# A minibinder against the helical face of a stress-response A/B barrel protein

The binder covered a mostly helical surface of a bacterial stress-response A/B barrel domain-containing protein, where aromatic, aliphatic and charged side chains lay beside a loop and a strand. It was an 85-residue minibinder that met this surface mainly with its β-strands.

Target sequence: MIKMIITLNRRKGMTHEEFTDYQRNVHRPLLMSIPEAKQYIRRFVVSYPVPAPRYPEPAYDSVVEAWFDSMADLEALFFSENFLKIVDPDHENFIDLSTFGRIICEEDVVIDGE

Starting binder: MVRVRFKIKGKDYEVEVPKEDIERWVEGEDLEGIVDGKLILHLEPFLVIQDGNKLYLPAFVQILDIATGKYLINELMHVRGEILN

Predicted structure:
Amino acid sequence: MIKMIITLNRRKGMTHEEFTDYQRNVHRPLLMSIPEAKQYIRRFVVSYPVPAPRYPEPAYDSVVEAWFDSMADLEALFFSENFLKIVDPDHENFIDLSTFGRIICEEDVVIDGE
Amino acid sequence: MVRVRFKIKGKDYEVEVPKEDIERWVEGEDLEGIVDGKLILHLEPFLVIQDGNKLYLPAFVQILDIATGKYLINELMHVRGEILN
């Protein structure tokens, strides 16, 4: 019902590959280790932009999409003690926090693939 | 007086406040302080968690440049603080 889009760029001194390895192998397991993540997240997708010859260089190193049943559930995760004390502090290890983007969305599914 | 360092969008902001202000913030009062005589830091916390010298607060954050009167930050985010000895 409610979707959060998170846009991320790597911290200075990291390559894109180092960033994607860290997010995939360190940060994502850390998020999944707290009980609130599985309790409140309905769907979680990380997109890694790929280079394309006729397209500009991607503006982000990754884009995260997370779905929740309500704003209350989204806040129950992101304002939880476990998220605030364990997960959120890890962001500075791989993210340029000055560019950290958060967008709250309602989805309108126009074509539902199978 | 104690110094408190907040990390906001990857930058550190230090304020100096009376020691009793820490307890008032934990009890739900808004935080306000001046950074280096140049910025007004105002935090409206929804929740404050204190663990020793560390503070964790989702808050509406306002950072105002005194000289220009313009907001450098004016949005909700997760803020971490550290009480310095």
């Amino acid at each position: 019902m409610i979707k959060m889009i998170i846009t991320l760029n790597r911290r200075k001194g990291m390559t894109h590959e180092e960033f994607t390895d860290y997010q995939r192998n360190v940060h994502r397991p850390l998020l999944m280790s707290i009980p609130e993540a599985k309790q409140y997240i309905r769907r979680f997708v990380v997109s890694y932009p790929v280079p394309a010859p006729r397209y500009p260089e991607p503006a982000y190193d990754s884009v995260v999409e997370a779905w929740f049943d309500s704003m209350a559930d989204l806040e129950a995760l992101f304002f939880s003690e476990n998220f605030l004390k364990i997960v959120d502090p890890d962001h500075e290890n791989f993210i340029d926090l000055s560019t950290f983007g958060r967008i709250i969305c309602e989805e309108d599914v126009v074509i539902d693939g199978e | 007086m104690v110094r408190v360092r907040f990390k906001i969008k990857g930058k550190d902001y230090e304020v100096e406040v009376p020691k009793e202000d820490i307890e008032r913030w934990v009890e739900g009062e808004d935080l306000e302080g001046i950074v280096d005589g140049k910025l007004i830091l105002h935090l409206e916390p929804f929740l404050v968690i204190q663990d020793g010298n560390k503070l964790y607060l989702p808050a509406f954050v306002q950072i105002l440049d005194i000289a220009t009167g313009k907001y450098l930050i004016n949005e909700l985010m997760h803020v971490r603080g550290e009480i310095l000895n």

All structures and effects of substitutions described here were predicted by computation, and none was measured. Each round modified the current lead, meaning the best design so far, and was compared with it.

## The loop and strands around the site

Round 1 made K9W and G10A in a binder loop, where Lys9 grazed target Leu97 and Ser98, and Gly10 grazed Leu97. The variant kept roughly the same predicted affinity, and the lead was unchanged. Trp9 rested against both target residues, but binder Lys7 stopped packing against target Glu92, so gains and losses may have cancelled.

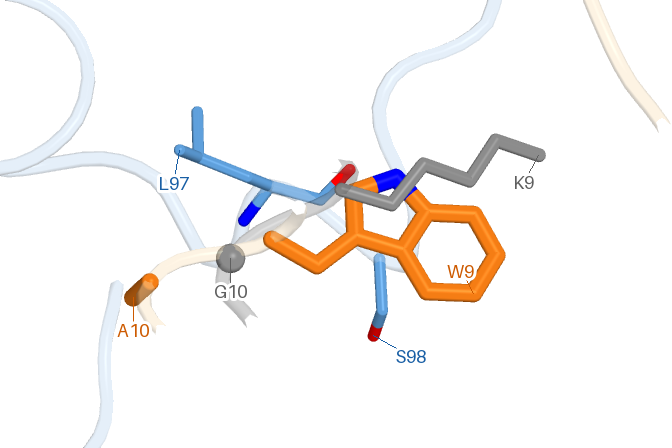
K9W and G10A beside target Leu97 and Ser98, with old side chains gray, new ones orange and target residues blue. Only one of the repeated predictions is pictured each time, with dashes for its possible hydrogen bonds; some don't hold up in repeat predictions, and the text doesn't count them.

Round 2 made L76M and M77Q in strand 6, where neither residue had a steady target contact. The pair strengthened the predicted association and was carried forward. Gln77 brushed target Arg102, while binder Lys9 and Leu47 gained contacts with target Ser98 and Phe79, respectively. A polar amide may suit the nearby arginine better than methionine, though neither substitution was tested alone.

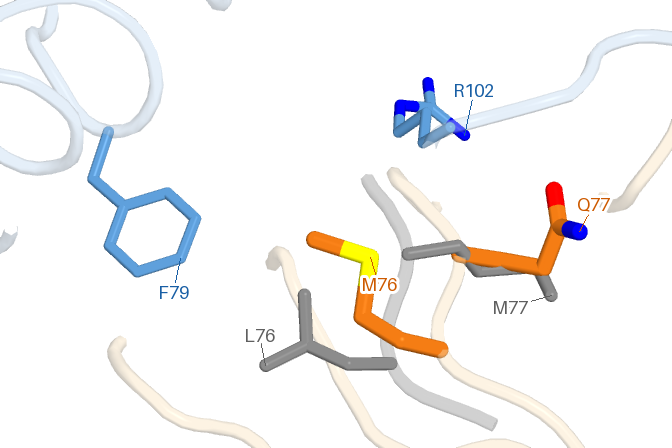
L76M and M77Q with target Phe79 and Arg102.

Round 3 combined K7N in strand 1 with I49K in strand 4. Lys7 had formed a salt bridge with target Glu92, and Ile49 had leaned on target Glu81. The prediction was that this binder would bind worse, so the lead stood. Asn7 only grazed target Leu97, and Lys49 found no steady partner despite the nearby acid. Either lost contact could have been responsible.

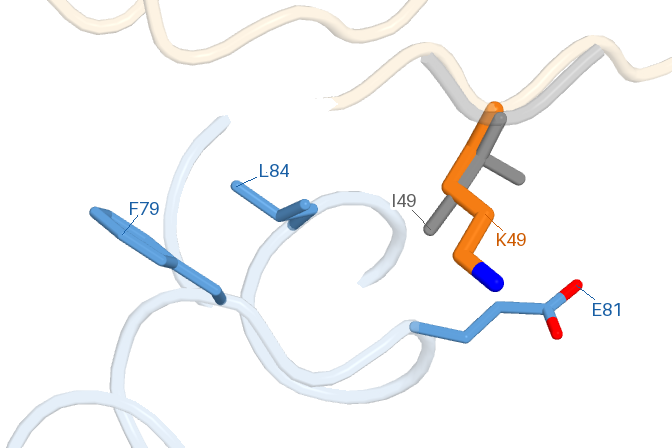
I49K with target Phe79, Glu81 and Leu84.

Round 4 made K9R and G10Y in the loop, where Lys9 lay against target Ser98 and Gly10 skimmed target Leu97. The pair appeared to impair modelled binding and was dropped. Arg9 hydrogen-bonded to the Ser98 backbone, and Tyr10 covered both target residues, so the contacts did not explain the decline.

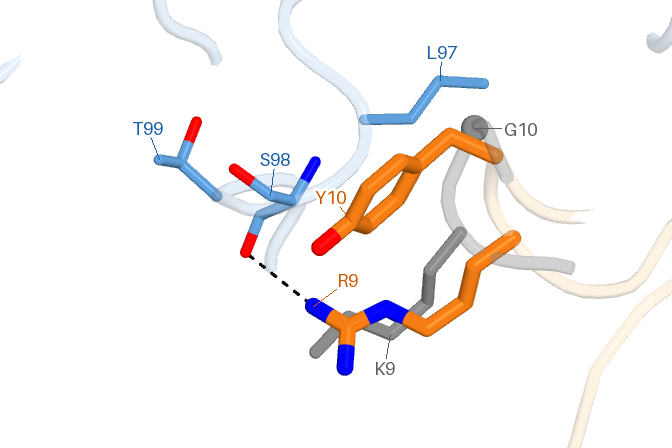
K9R and G10Y with target Leu97, Ser98 and Thr99.

## The strands facing target Phe79, Leu84 and Lys85

Round 5 made L57A and P58A in strand 5. Leu57 had no consistent target contact, while Pro58 sat against target Phe79 and Leu84. What the pair did, basically, was boost predicted binding, and it entered the lead. Ala58 kept both contacts, Ala57 brushed Leu84, and binder Leu47 shifted from Phe79 to Leu84. Removing proline may have relaxed the strand, or trimming leucine may have let it settle differently.

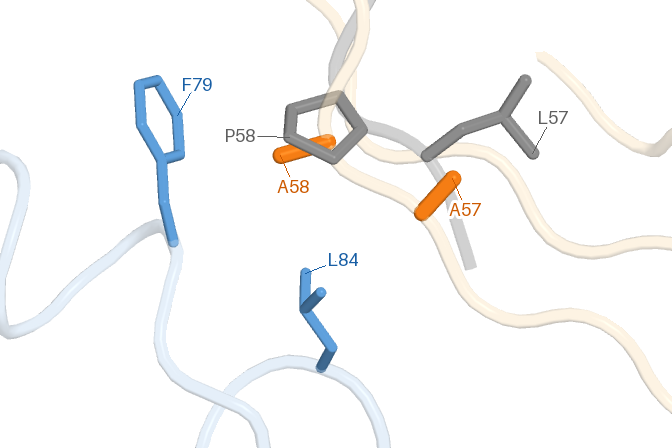
P58A and L57A with target Phe79 and Leu84.

Round 6 paired D51A in strand 4 with A57L. Asp51 had a salt bridge to target Lys85, and Ala57 lightly touched target Leu84. The calculation placed the variant far below the current lead. Ala51 lost contact with the target, while Leu57 still only grazed Leu84. The missing charge pair was a likely cause, although the restored leucine could have contributed.

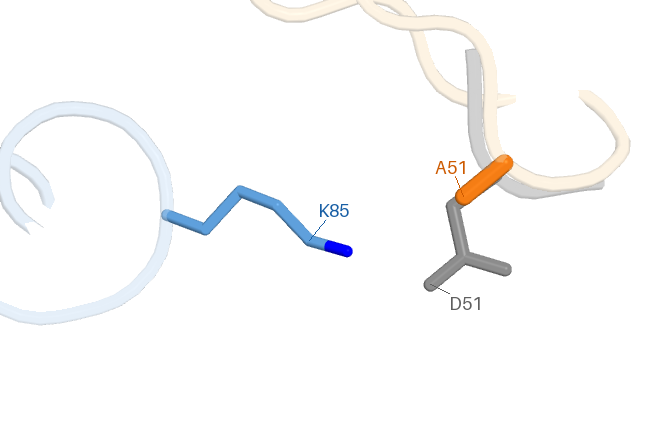
D51A with target Lys85.

Round 7 made R3K in strand 1 and F46K in strand 4. Arg3 had no steady target partner, and Phe46 rested on target Phe79. Predicted affinity stayed about the same, and neither substitution was kept. Lys46 still lay against Phe79, suggesting that its methylene chain could stand in for the ring.

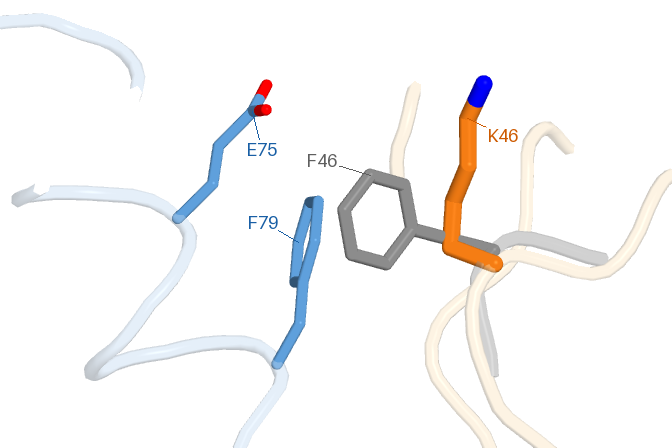
F46K with target Glu75 and Phe79.

## Strand 6 and the surface near target Arg102

Round 8 made Q77N, shortening a side chain that just reached target Arg102. Relative to the current lead, this did not appreciably alter the computed association, so Gln77 stayed. Asn77 made the same glancing contact, consistent with the similar chemistry of the two amides.

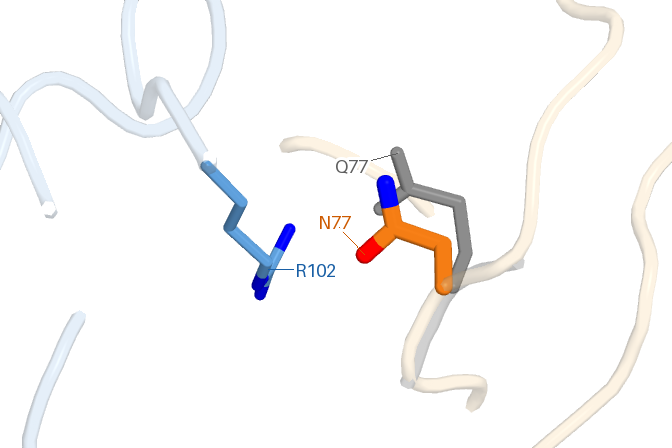
Q77N with target Arg102.

Round 9 made M76L and H78W. Met76 by then touched target Phe79, while His78 lay against target Phe83, Leu84 and Asp88 and hydrogen-bonded to the backbone of target Phe78. With these substitutions the binder was expected to bind better, and it became the lead.

Trp78 kept the histidine's contacts and added packing against target Phe78, His91, Phe100 and Arg102. Leu76 still touched Phe79 and gained a backbone hydrogen bond to Arg102. The larger indole probably filled this aromatic-rich site more completely while still offering an NH donor.

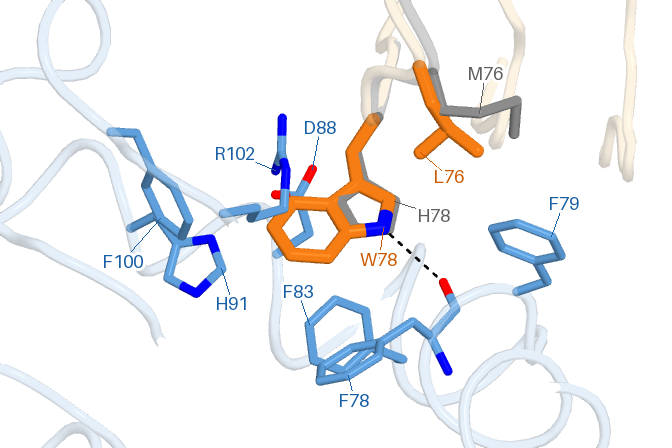
H78W and M76L with target Phe78, Phe79, Phe83, Asp88, His91, Phe100 and Arg102.

Round 10 made W78H alone, replacing the ring that reached from target Phe78 to Arg102. This appeared to impair predicted binding, so tryptophan stayed. His78 kept the backbone hydrogen bond and added one to target Asp88, but lost the packing against target Phe78, His91, Phe100 and Arg102. Because binder Leu76 was unchanged, this isolated the benefit of tryptophan and suggested that its broad packing outweighed an extra polar contact.

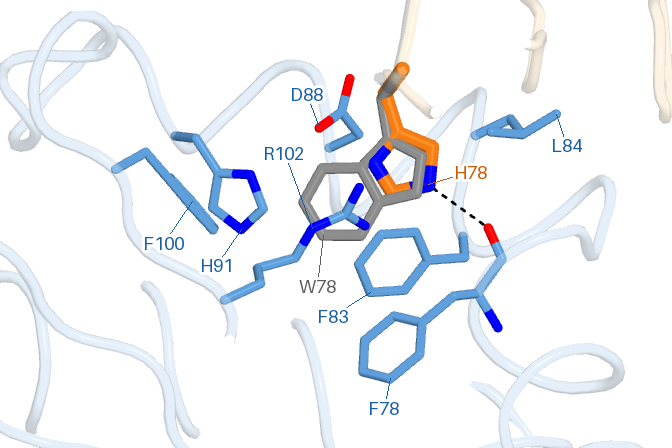
W78H with target Phe78, Phe83, Leu84, Asp88, His91, Phe100 and Arg102.

## Along the target surface from Glu81 to Glu92

Round 11 made I49H and Q77W. Ile49 had rested on target Glu81, and Gln77 at this stage hydrogen-bonded to target Arg102. The net effect was to reduce computed binding, and both were discarded. His49 still met Glu81, and Trp77 lay against target Phe100 and Arg102, but the hydrogen bond disappeared and binder Trp78 lost its Arg102 contact. The adjacent tryptophans may have competed for one surface, though His49 could also have been costly.

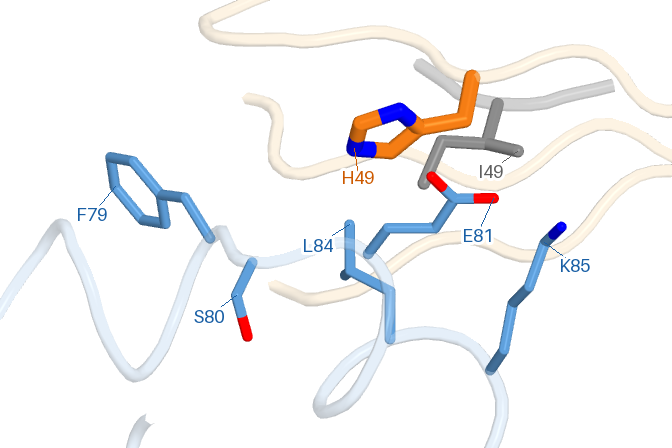
I49H with target Phe79, Ser80, Glu81, Leu84 and Lys85.

Round 12 made F46Y and Y56F. Phe46 had contacted target Phe79, and Tyr56 in strand 5 had covered target Leu84 and Lys85. The prediction put the variant about level with the current lead, which was retained. Both new rings kept those partners, suggesting that a hydroxyl mattered little at either position.

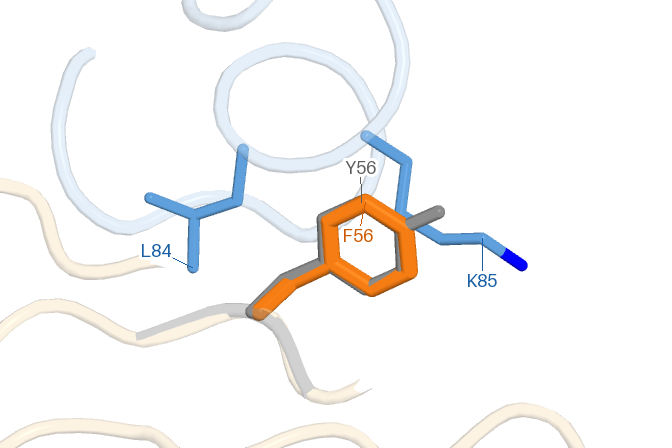
Y56F with target Leu84 and Lys85.

Round 13 made D51Q and R80V. Asp51 had paired with target Lys85, while Arg80 in strand 6 lay on target Pro89 and formed a salt bridge with target Glu92. The variant lost a great deal of predicted affinity and was set aside. Gln51 merely brushed Lys85, and Val80 only skimmed target Asp88. Losing both salt bridges probably caused the drop, though their shares could not be separated.

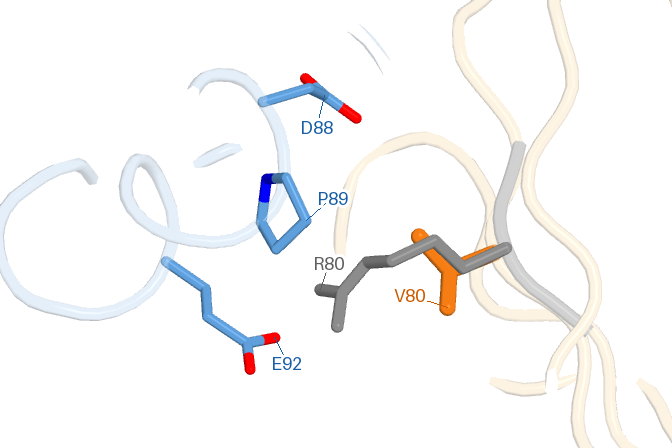
R80V with target Asp88, Pro89 and Glu92.

## The patch around target Phe79 and Leu84

Round 14 made L47W in strand 4 together with W78E. Leu47 had touched target Leu84, and Trp78 had occupied the aromatic-rich site. Relative to the current lead, the pair greatly weakened the modelled association and was rejected. Trp47 only grazed target Phe79 and Leu84. Glu78 formed a salt bridge with target Arg102, but gave up the aromatic contacts and backbone hydrogen bond and sat near the like-charged target Asp88. One new charge pair apparently could not offset these costs.

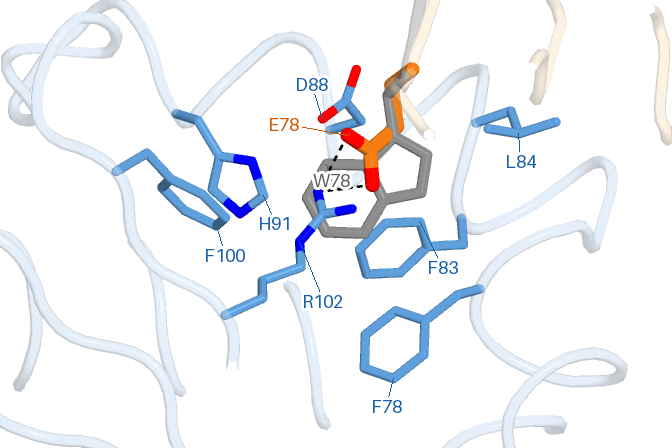
W78E with target Phe78, Phe83, Leu84, Asp88, His91, Phe100 and Arg102.

Round 15 made L47N alone, again replacing the leucine that lay against target Leu84. This binder was predicted to bind better and became the lead. Asn47 exchanged that packing for a hydrogen bond to the backbone of target Phe79. A short amide likely suited this spot because it could satisfy a main-chain polar group, which leucine's side chain could not.

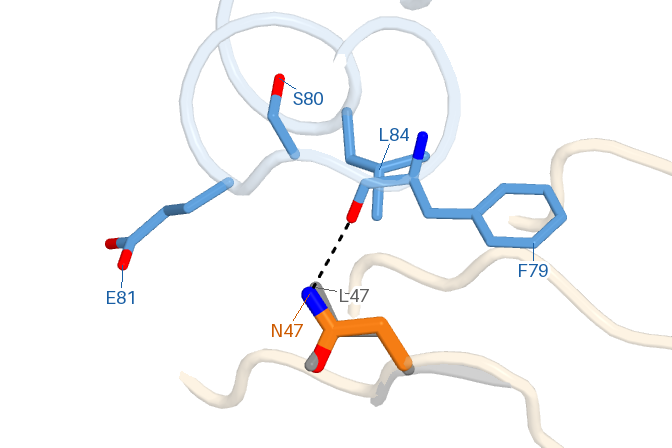
L47N with target Phe79, Ser80, Glu81 and Leu84.

Round 16 made A57V, where alanine had only slight contact with target Leu84. It appeared to have essentially no effect on predicted binding, and Ala57 stayed. Valine touched Leu84 just as lightly, suggesting that a little extra bulk was tolerated without adding useful contact.

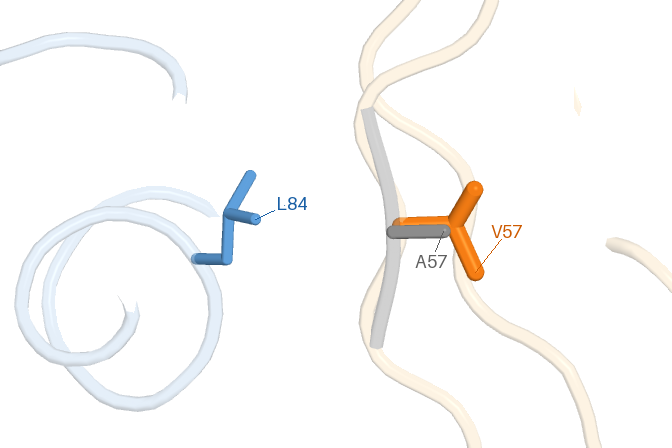
A57V with target Leu84.

Round 17 made Y56E and A57S. Tyr56 had lain across target Leu84 and Lys85, with Ala57 at the edge of Leu84. What these did was sharply reduce predicted binding, leaving the lead in place. The binder could no longer be positioned reliably, so no new contacts could be read. Replacing an aromatic ring with a charge beside Leu84 was a plausible cause, but serine's part remained unknown.

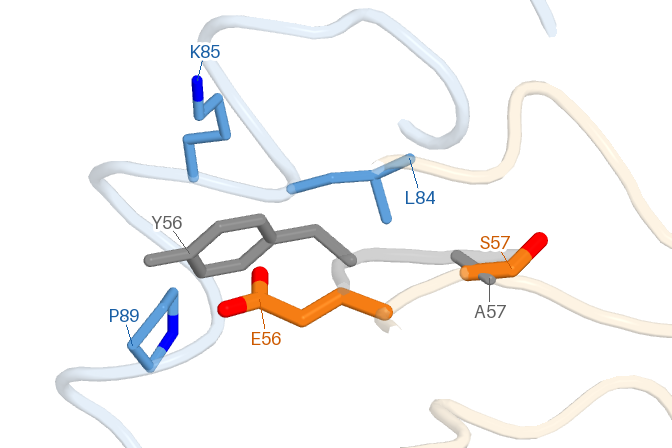
Y56E and A57S with target Leu84, Lys85 and Pro89.

## The interface as a whole

The best design overall came from round 15 and was predicted to bind far better than the start. It carried L47N, L57A, P58A, M77Q and H78W, with position 76 back at leucine.

Final binder: MVRVRFKIKGKDYEVEVPKEDIERWVEGEDLEGIVDGKLILHLEPFNVIQDGNKLYAAAFVQILDIATGKYLINELQWVRGEILN

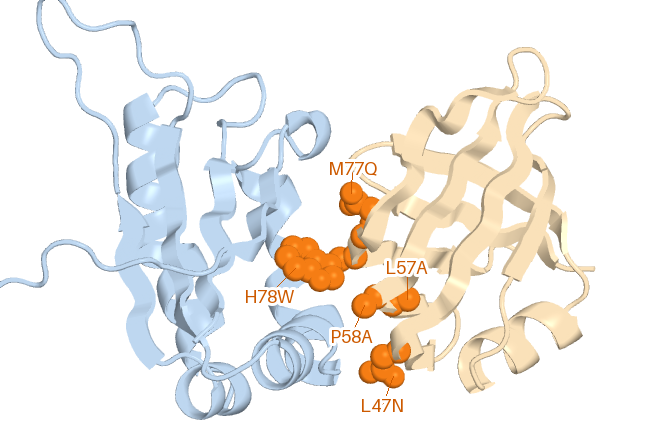
The final complex, with the target pale blue, the binder pale orange and side chains that differ from the start as orange spheres.

The predictions favored tryptophan at binder position 78, packed among the target's aromatic residues, and asparagine at 47, hydrogen-bonded to the target backbone. Single substitutions supported both choices. Paired substitutions gave less direct support to an acid at 51 facing target Lys85, arginine at 80 facing target Glu92, and an aromatic ring at 56 over target Leu84.

Around these, the favored binder had isoleucine at 49, small residues at 57 and 58, and an amide at 77, while position 46 accepted several side chains able to lie against target Phe79. The predictions disfavored variants that removed the salt bridges, put glutamate in place of the rings at 56 or 78, or added a second tryptophan at 77, and bulkier residues in the loop at 9 and 10 brought no gain.